# Side-chain swaps in a nanobody against bacteriohemerythrin

The starting design was a 116-residue nanobody (VHH), modelled against a mostly helical face of bacteriohemerythrin from Clostridium. All structures here were predicted, and every binding outcome was computed from their interfaces rather than measured.

Target sequence: MSLLIWNKMYMVGITEFDEQHKKLIVLINKLYDAMKEGDGKKVLKDILNELIEYAKYHFKSEEKYFVEFNYPEKAEHVEGHNYFRKSVSDLKNRSDEGKPVFTMELMTFLKQWLVIHSMDSDKKYGKFLNEKGVY

Starting design: QVQLVESGGGLVQPRGSLRLSCAASGFTLRISSMSWYRQAPGKEREMVSTINLFTGKKNYSDSVKGRFTISRDNAKNTVYLHMNSLKPEDTAVYYCNAEGEDDSPWGQGTQVTVSS

Predicted starting complex, target first:
Amino acid sequence: MSLLIWNKMYMVGITEFDEQHKKLIVLINKLYDAMKEGDGKKVLKDILNELIEYAKYHFKSEEKYFVEFNYPEKAEHVEGHNYFRKSVSDLKNRSDEGKPVFTMELMTFLKQWLVIHSMDSDKKYGKFLNEKGVY
Amino acid sequence: QVQLVESGGGLVQPRGSLRLSCAASGFTLRISSMSWYRQAPGKEREMVSTINLFTGKKNYSDSVKGRFTISRDNAKNTVYLHMNSLKPEDTAVYYCNAEGEDDSPWGQGTQVTVSS
């Protein structure tokens, strides 16, 4: 049984971004399932690589729309993206150096990101873009 | 656990400026916001400014809006409070704090004194 199931509460109302946000939920569930089986460390490097790639394409797409439509809160939103980029990059570097990376810390970070950033800050840009005719 | 170190306080003349720093270390992935508080003699500790790390949203108390700016340097894990147009009523000990899954303990803070 998956930790998270995609539903309307996660939707921001932009099809491209809703599909991309589903991919984040898949990654969170993948980490959770591995942790339940005691295999969290086995998947950790792969999950971190996937999160880095997710940040590259997903945040770049959002930020492109913010510039194109002159989203009023783009600077604040990008600060959140940069915090995610830095945090995941630091964990990846620690993992590559053979230093401890605790799977529960990554899980806590991702759950906070989903609730605090995606379900609040992303919905604000979704409303703004819908008012501009973007769906 | 998260450890915070405040610095940058001092004595300044009215209408002057200061920059406070709050350096974070330890288990920083468990926090979601960083804030500045202040406590003047005989008063309760009050929120001055906060920044949400996940959204970038910044909030200010009414008494400092337009004069103070909060910012973050992710590379240094440091939050700044840029204080401009300082007034004698800004005299206080300023504390940095972090909130999230774990809260930081209160430290000794950094003293800001604006001459009257």

Numbering runs sequentially along each chain and follows no antibody scheme.

In the binder's CDR2, Phe54 nestled among the target's Tyr83, Phe109, Gln112, Trp113 and Ile116, with a backbone hydrogen bond to His117. Leu53 and Thr55 flanked it, and Lys58 formed a salt bridge with target Glu79. In CDR1, Phe27 rested on target Glu105, while Leu29 lay against target Ser87, Leu91 and Phe109. Glu101 of CDR3 met target Thr108 and Gln112, and framework residues Arg72 and Asn74 leaned on target Tyr83.

## Design 1: L53F + K58S

The binder's Leu53 had rested on target Tyr83, and Lys58 had paired with target Glu79. Predicted affinity fell sharply from that of the starting design, and no reliable pose emerged. Serine cannot form the salt bridge, a plausible cause, although the bulkier ring at 53 may also have mattered.

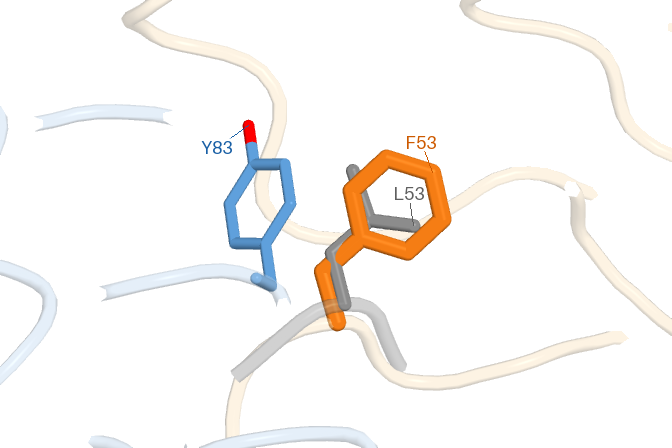
L53F overlaid on the earlier pose beside target Tyr83, with the old side chain gray, the new one orange and target residues blue. In every panel, a dashed line is a polar contact in that particular model; a bond that most other predictions lack is treated as absent in the text.

## Design 2: F54W + K58N + E101H

These swaps replaced the binder's Phe54 in the target's aromatic cluster, Lys58 opposite target Glu79, and Glu101 against target Thr108 and Gln112. They were predicted to destabilize the complex greatly. The nanobody could not be placed with confidence, perhaps because tryptophan crowded the cluster or because asparagine gave up the charge pair.

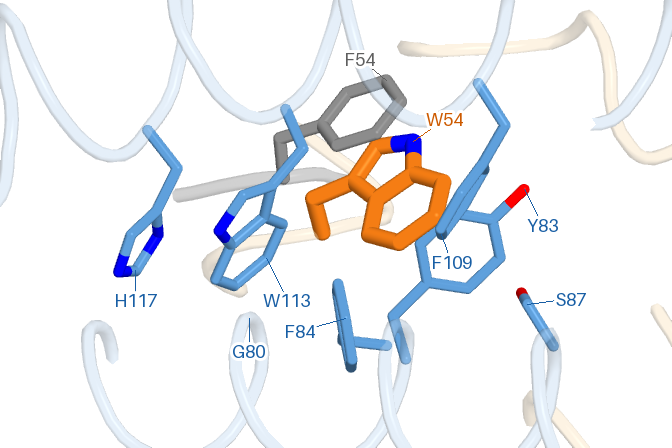
F54W overlaid on the earlier pose, among target Tyr83, Phe109, Trp113 and His117.

## Design 3: T28P + F54Y

Binder Thr28 had only grazed target Tyr83, whereas Phe54 had packed against that ring and its neighbours. The modelled interaction became much weaker, leaving no dependable contacts to inspect. A tyrosine hydroxyl may be costly to bury in such nonpolar surroundings, and proline could have distorted CDR1.

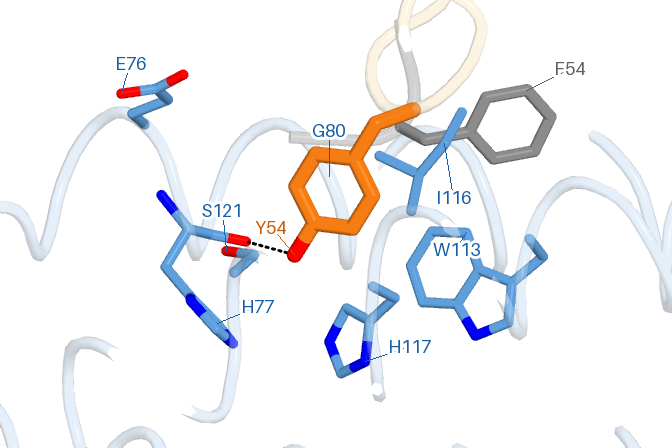
F54Y with target Trp113, Ile116 and His117.

## Design 4: F27Y + I51Y + K58R

On the binder, Phe27 had lain against target Glu105, while Ile51 had brushed target Glu79, the partner of Lys58. The combination was predicted to improve binding and became the working design.

Tyr51 now hydrogen-bonded to target Glu79, and Arg58 preserved the salt bridge. Tyr27 scarcely reached target Glu105, and binder Leu29 lost a backbone hydrogen bond to target Gln112. A carboxylate can accept several hydrogen bonds, so fuller engagement of Glu79 may have outweighed these losses, though no swap was tested alone.

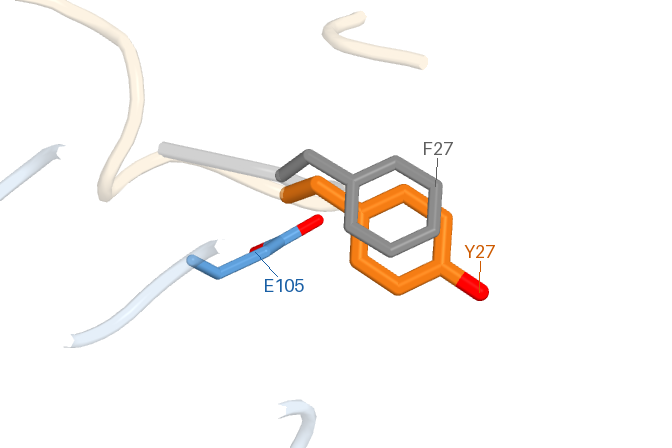
F27Y beside target Glu105.

## Design 5: L29D + R30L

In the working design, Leu29 had packed against target Leu91 and Phe109, and Arg30 had skimmed target Glu105 and Gln112. The pair of swaps was predicted to impair binding severely. No trustworthy pose remained. Aspartate was the likelier culprit, since a hydrophobic patch offers a charge nothing in return for the water it sheds.

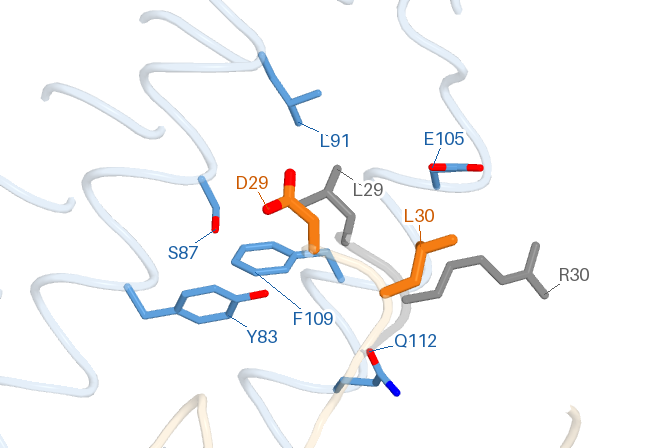
L29D + R30L overlaid on the earlier pose, with target Leu91, Glu105 and Phe109.

## Design 6: T28A + Y51A + L53Y

The binder's Thr28 had lightly touched target Tyr83, Leu53 had packed against it, and Tyr51 had hydrogen-bonded to target Glu79. Predicted affinity fell below that of the working design.

Ala28 and Tyr53 kept similar contacts with Tyr83, but Ala51 made no lasting contact. The missing hydrogen bond may explain the decline, even though binder Arg72 gained one to the backbone of Glu79.

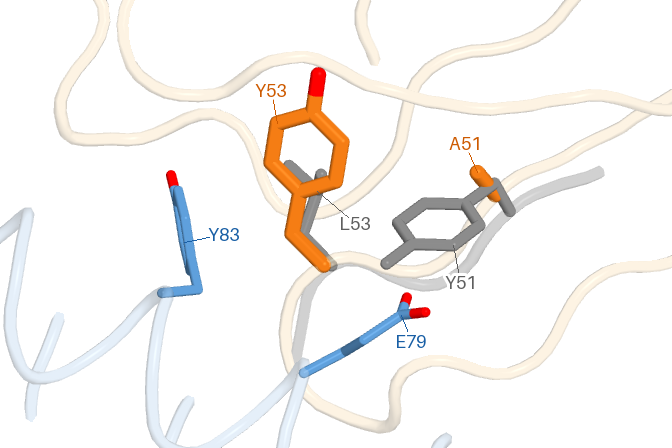
L53Y + Y51A with target Glu79 and Tyr83.

## Design 7: Y27H + L29K + Y51H

Binder Tyr27 had sat at the edge of target Glu105, Leu29 on the hydrophobic patch, and Tyr51 within bonding reach of target Glu79. These swaps were predicted to diminish binding greatly, and the nanobody's position became uncertain. Lysine probably suited the patch no better than aspartate had, and the shorter histidine may have fallen short of Glu79.

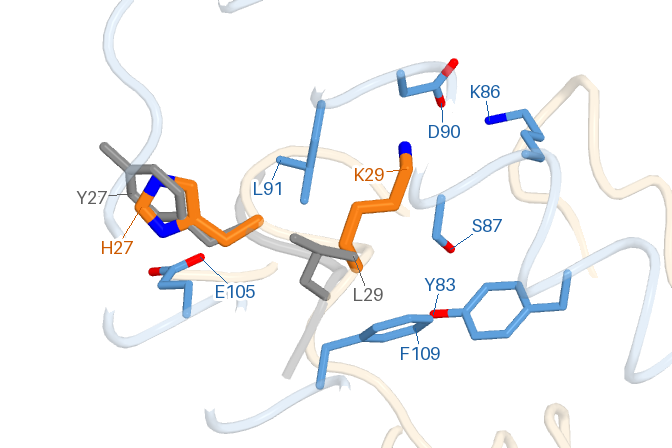
L29K + Y27H overlaid on the earlier pose, with target Leu91, Glu105 and Phe109.

## Design 8: L29W + L53Y + F54S

The binder's Leu29 had covered target Leu91 and Phe109, Leu53 had met target Tyr83, and Phe54 had filled the aromatic cluster. The modelled interaction got far weaker, with no convincing pose. Serine would leave the space of the phenyl ring empty, while tryptophan may have been too large at 29.

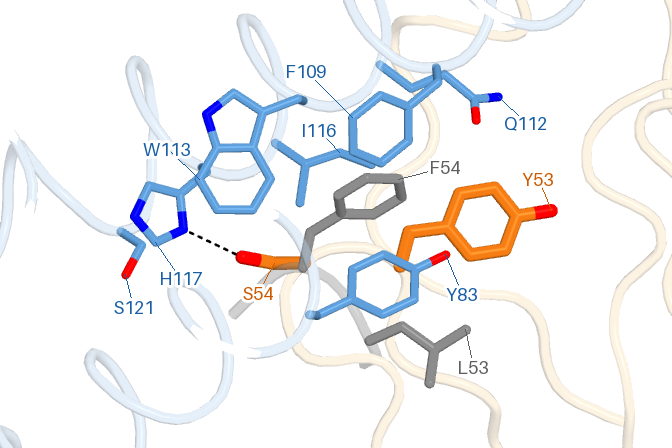
F54S + L53Y with target Tyr83, Phe109, Trp113 and Ile116.

## Design 9: F54Y + T55N

Binder Phe54 had occupied the cluster, with Thr55 alongside on target Ile116 and Ser121. Predicted affinity dropped steeply, and new contacts could not be assigned. This second loss involving F54Y suggested that the hydroxyl was unwelcome, although asparagine also removed a methyl group suited to packing against Ile116.

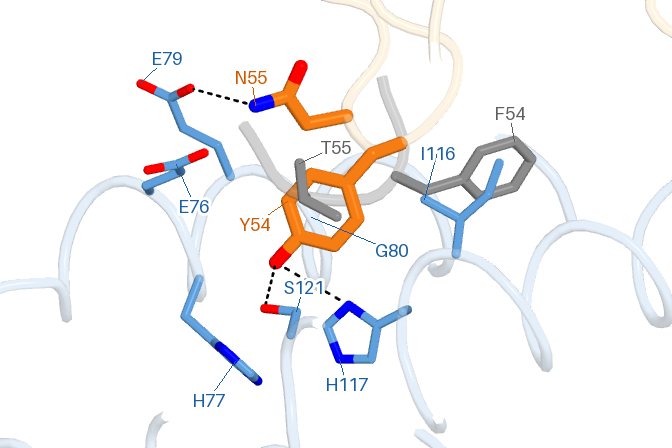
F54Y + T55N with target Ile116, His117 and Ser121.

## Design 10: Y27I + Y51V + R58N

Tyr27 of the binder had made marginal contact with target Glu105, while Tyr51 and Arg58 had both held target Glu79. The swaps were predicted to destabilize the complex heavily. No clear binding geometry survived, plausibly because valine cannot donate a side-chain hydrogen bond and asparagine carries no charge.

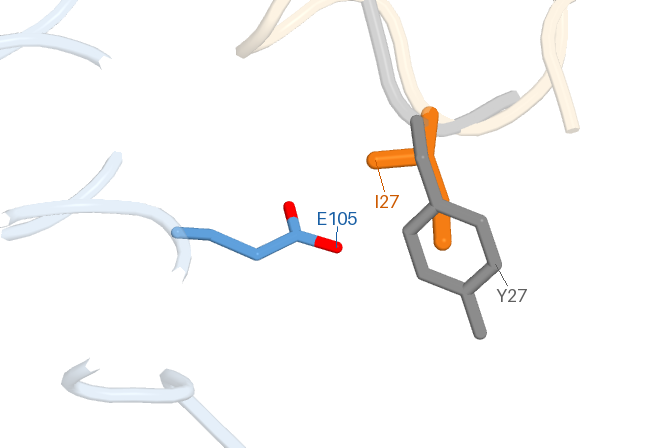
Y27I overlaid on the earlier pose, beside target Glu105.

## Design 11: T28I + L29V + N52F

The binder's Thr28 and Asn52 had grazed target Tyr83 and Ile116 respectively, and Leu29 had sat on the hydrophobic patch. A large fall in predicted affinity followed, without a credible pose. Valine may have been too short to reach the patch, or phenylalanine may have crowded CDR2.

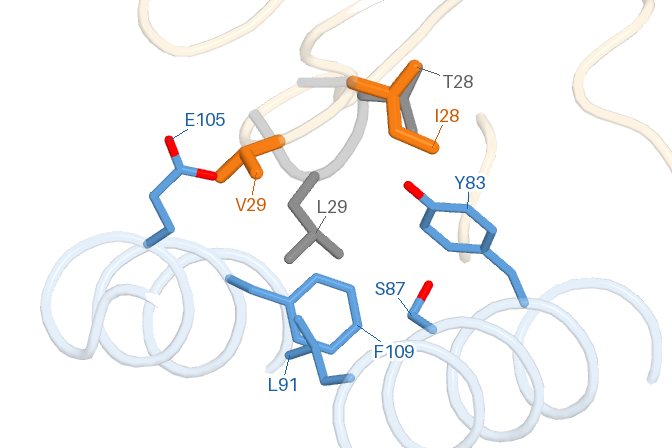
L29V + T28I overlaid on the earlier pose, with target Tyr83, Leu91 and Phe109.

## Design 12: T55M + G56F + R58Q

Binder Thr55 had contacted target Ile116 and Ser121, Gly56 had skirted target Glu76, Glu79 and Gly80, and Arg58 had supplied the salt bridge. The modelled interaction weakened drastically and the pose was unresolved. Likely reasons were the lost charge and the added bulk where CDR2 passed the target helix.

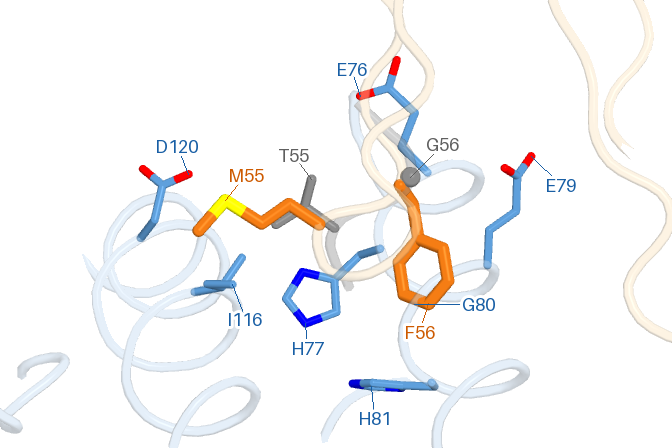
T55M + G56F overlaid on the earlier pose, with target Glu76, Gly80 and Ile116.

## Design 13: G56L + R58L

Leucines replaced the binder's Gly56, which had lain near target Gly80, and Arg58, which had paired with target Glu79. This was predicted to impair binding greatly. With no reliable pose, crowding at 56 and loss of the salt bridge both remained possible explanations.

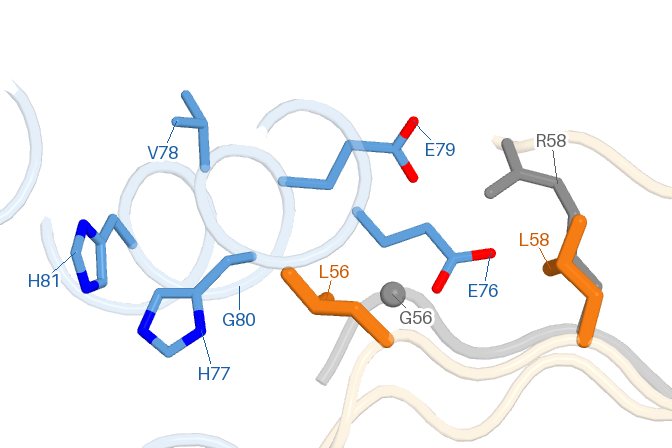
G56L + R58L overlaid on the earlier pose, with target Glu76, Glu79 and Gly80.

## Design 14: T28S + G56D

Both binder residues had made only glancing contacts, Thr28 with target Tyr83 and Gly56 with target Glu76, Glu79 and Gly80. Predicted affinity fell a long way, and the nanobody found no definite position. Because threonine to serine is a mild change, suspicion fell on position 56. Nearby glutamates could repel aspartate, but the losses with phenylalanine and leucine suggested a broader need for glycine's size or flexibility.

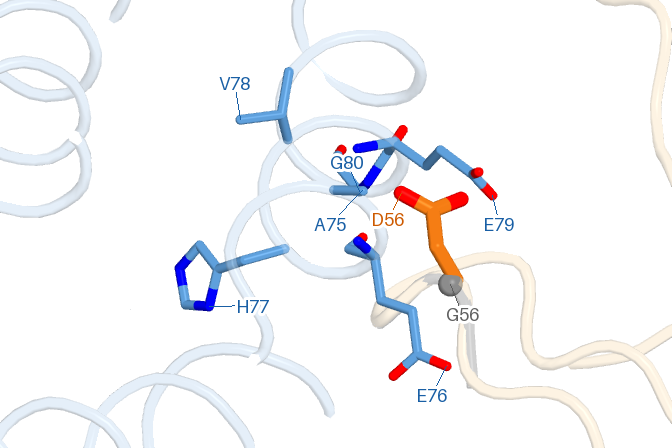
G56D overlaid on the earlier pose, with target Glu76, Glu79 and Gly80.

## Design 15: R30L + E101K

The binder's Arg30 had brushed target Glu105 and Gln112, and Glu101 had rested against target Thr108 and Gln112. Together the swaps were predicted to boost binding, and both were kept.

Leu30 now packed against Glu105, and Lys101 retained only the Thr108 contact. Leucine may have fitted the glutamate's nonpolar stem, and lysine may have suited the nearby negative charge, although it formed no salt bridge. The presence of R30L here also pointed to L29D as the problem in design 5.

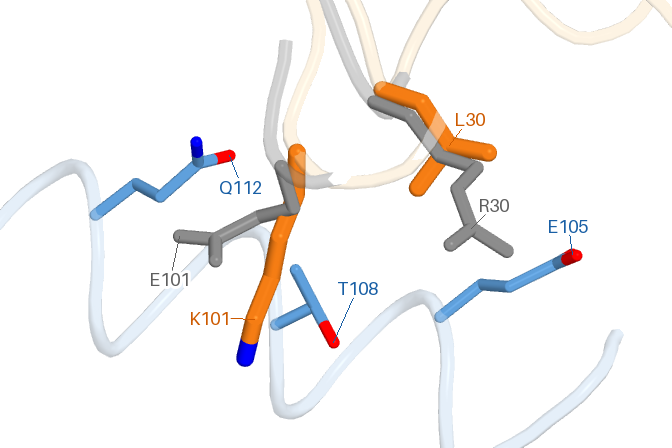
R30L + E101K with target Glu105, Thr108 and Gln112.

## The final design and what the target favors

Design 15 was the best overall, carrying F27Y + I51Y + K58R from design 4 along with R30L + E101K.

Final sequence: QVQLVESGGGLVQPRGSLRLSCAASGYTLLISSMSWYRQAPGKEREMVSTYNLFTGKRNYSDSVKGRFTISRDNAKNTVYLHMNSLKPEDTAVYYCNAEGKDDSPWGQGTQVTVSS

Its predicted binding was far stronger than at the start, though the interface was modelled with only moderate confidence. In that model, binder Tyr27 hydrogen-bonded to target Glu105, and the backbones of binder Thr28 and Ile31 bonded to target Tyr83. Binder Lys57 lay near target Lys124, a possible source of repulsion.

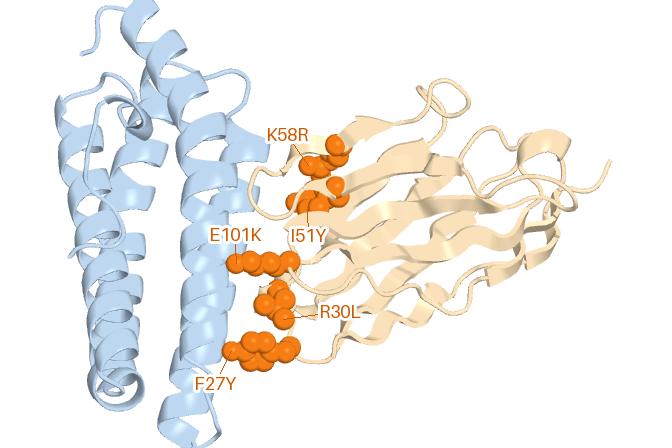
The final complex, with the target pale blue, the binder pale orange and side chains that differ from the start as orange spheres.

The predictions favored a hydrophobic core, with binder Phe54 among target Tyr83, Phe109, Trp113 and Ile116, flanked by Leu53 and Thr55, and binder Leu29 on target Leu91 and Phe109. Around that core, they favored a long hydrogen-bond donor at 51 and a positive charge at 58, both facing target Glu79, along with Tyr27, Leu30 and Lys101 near target Glu105 and Thr108.

Since swaps always came in groups, these preferences are inferences. On that footing, the predictions argued against resizing Leu29 or Phe54 or making them polar, against giving Gly56 a side chain, and against removing the positive charge at 58.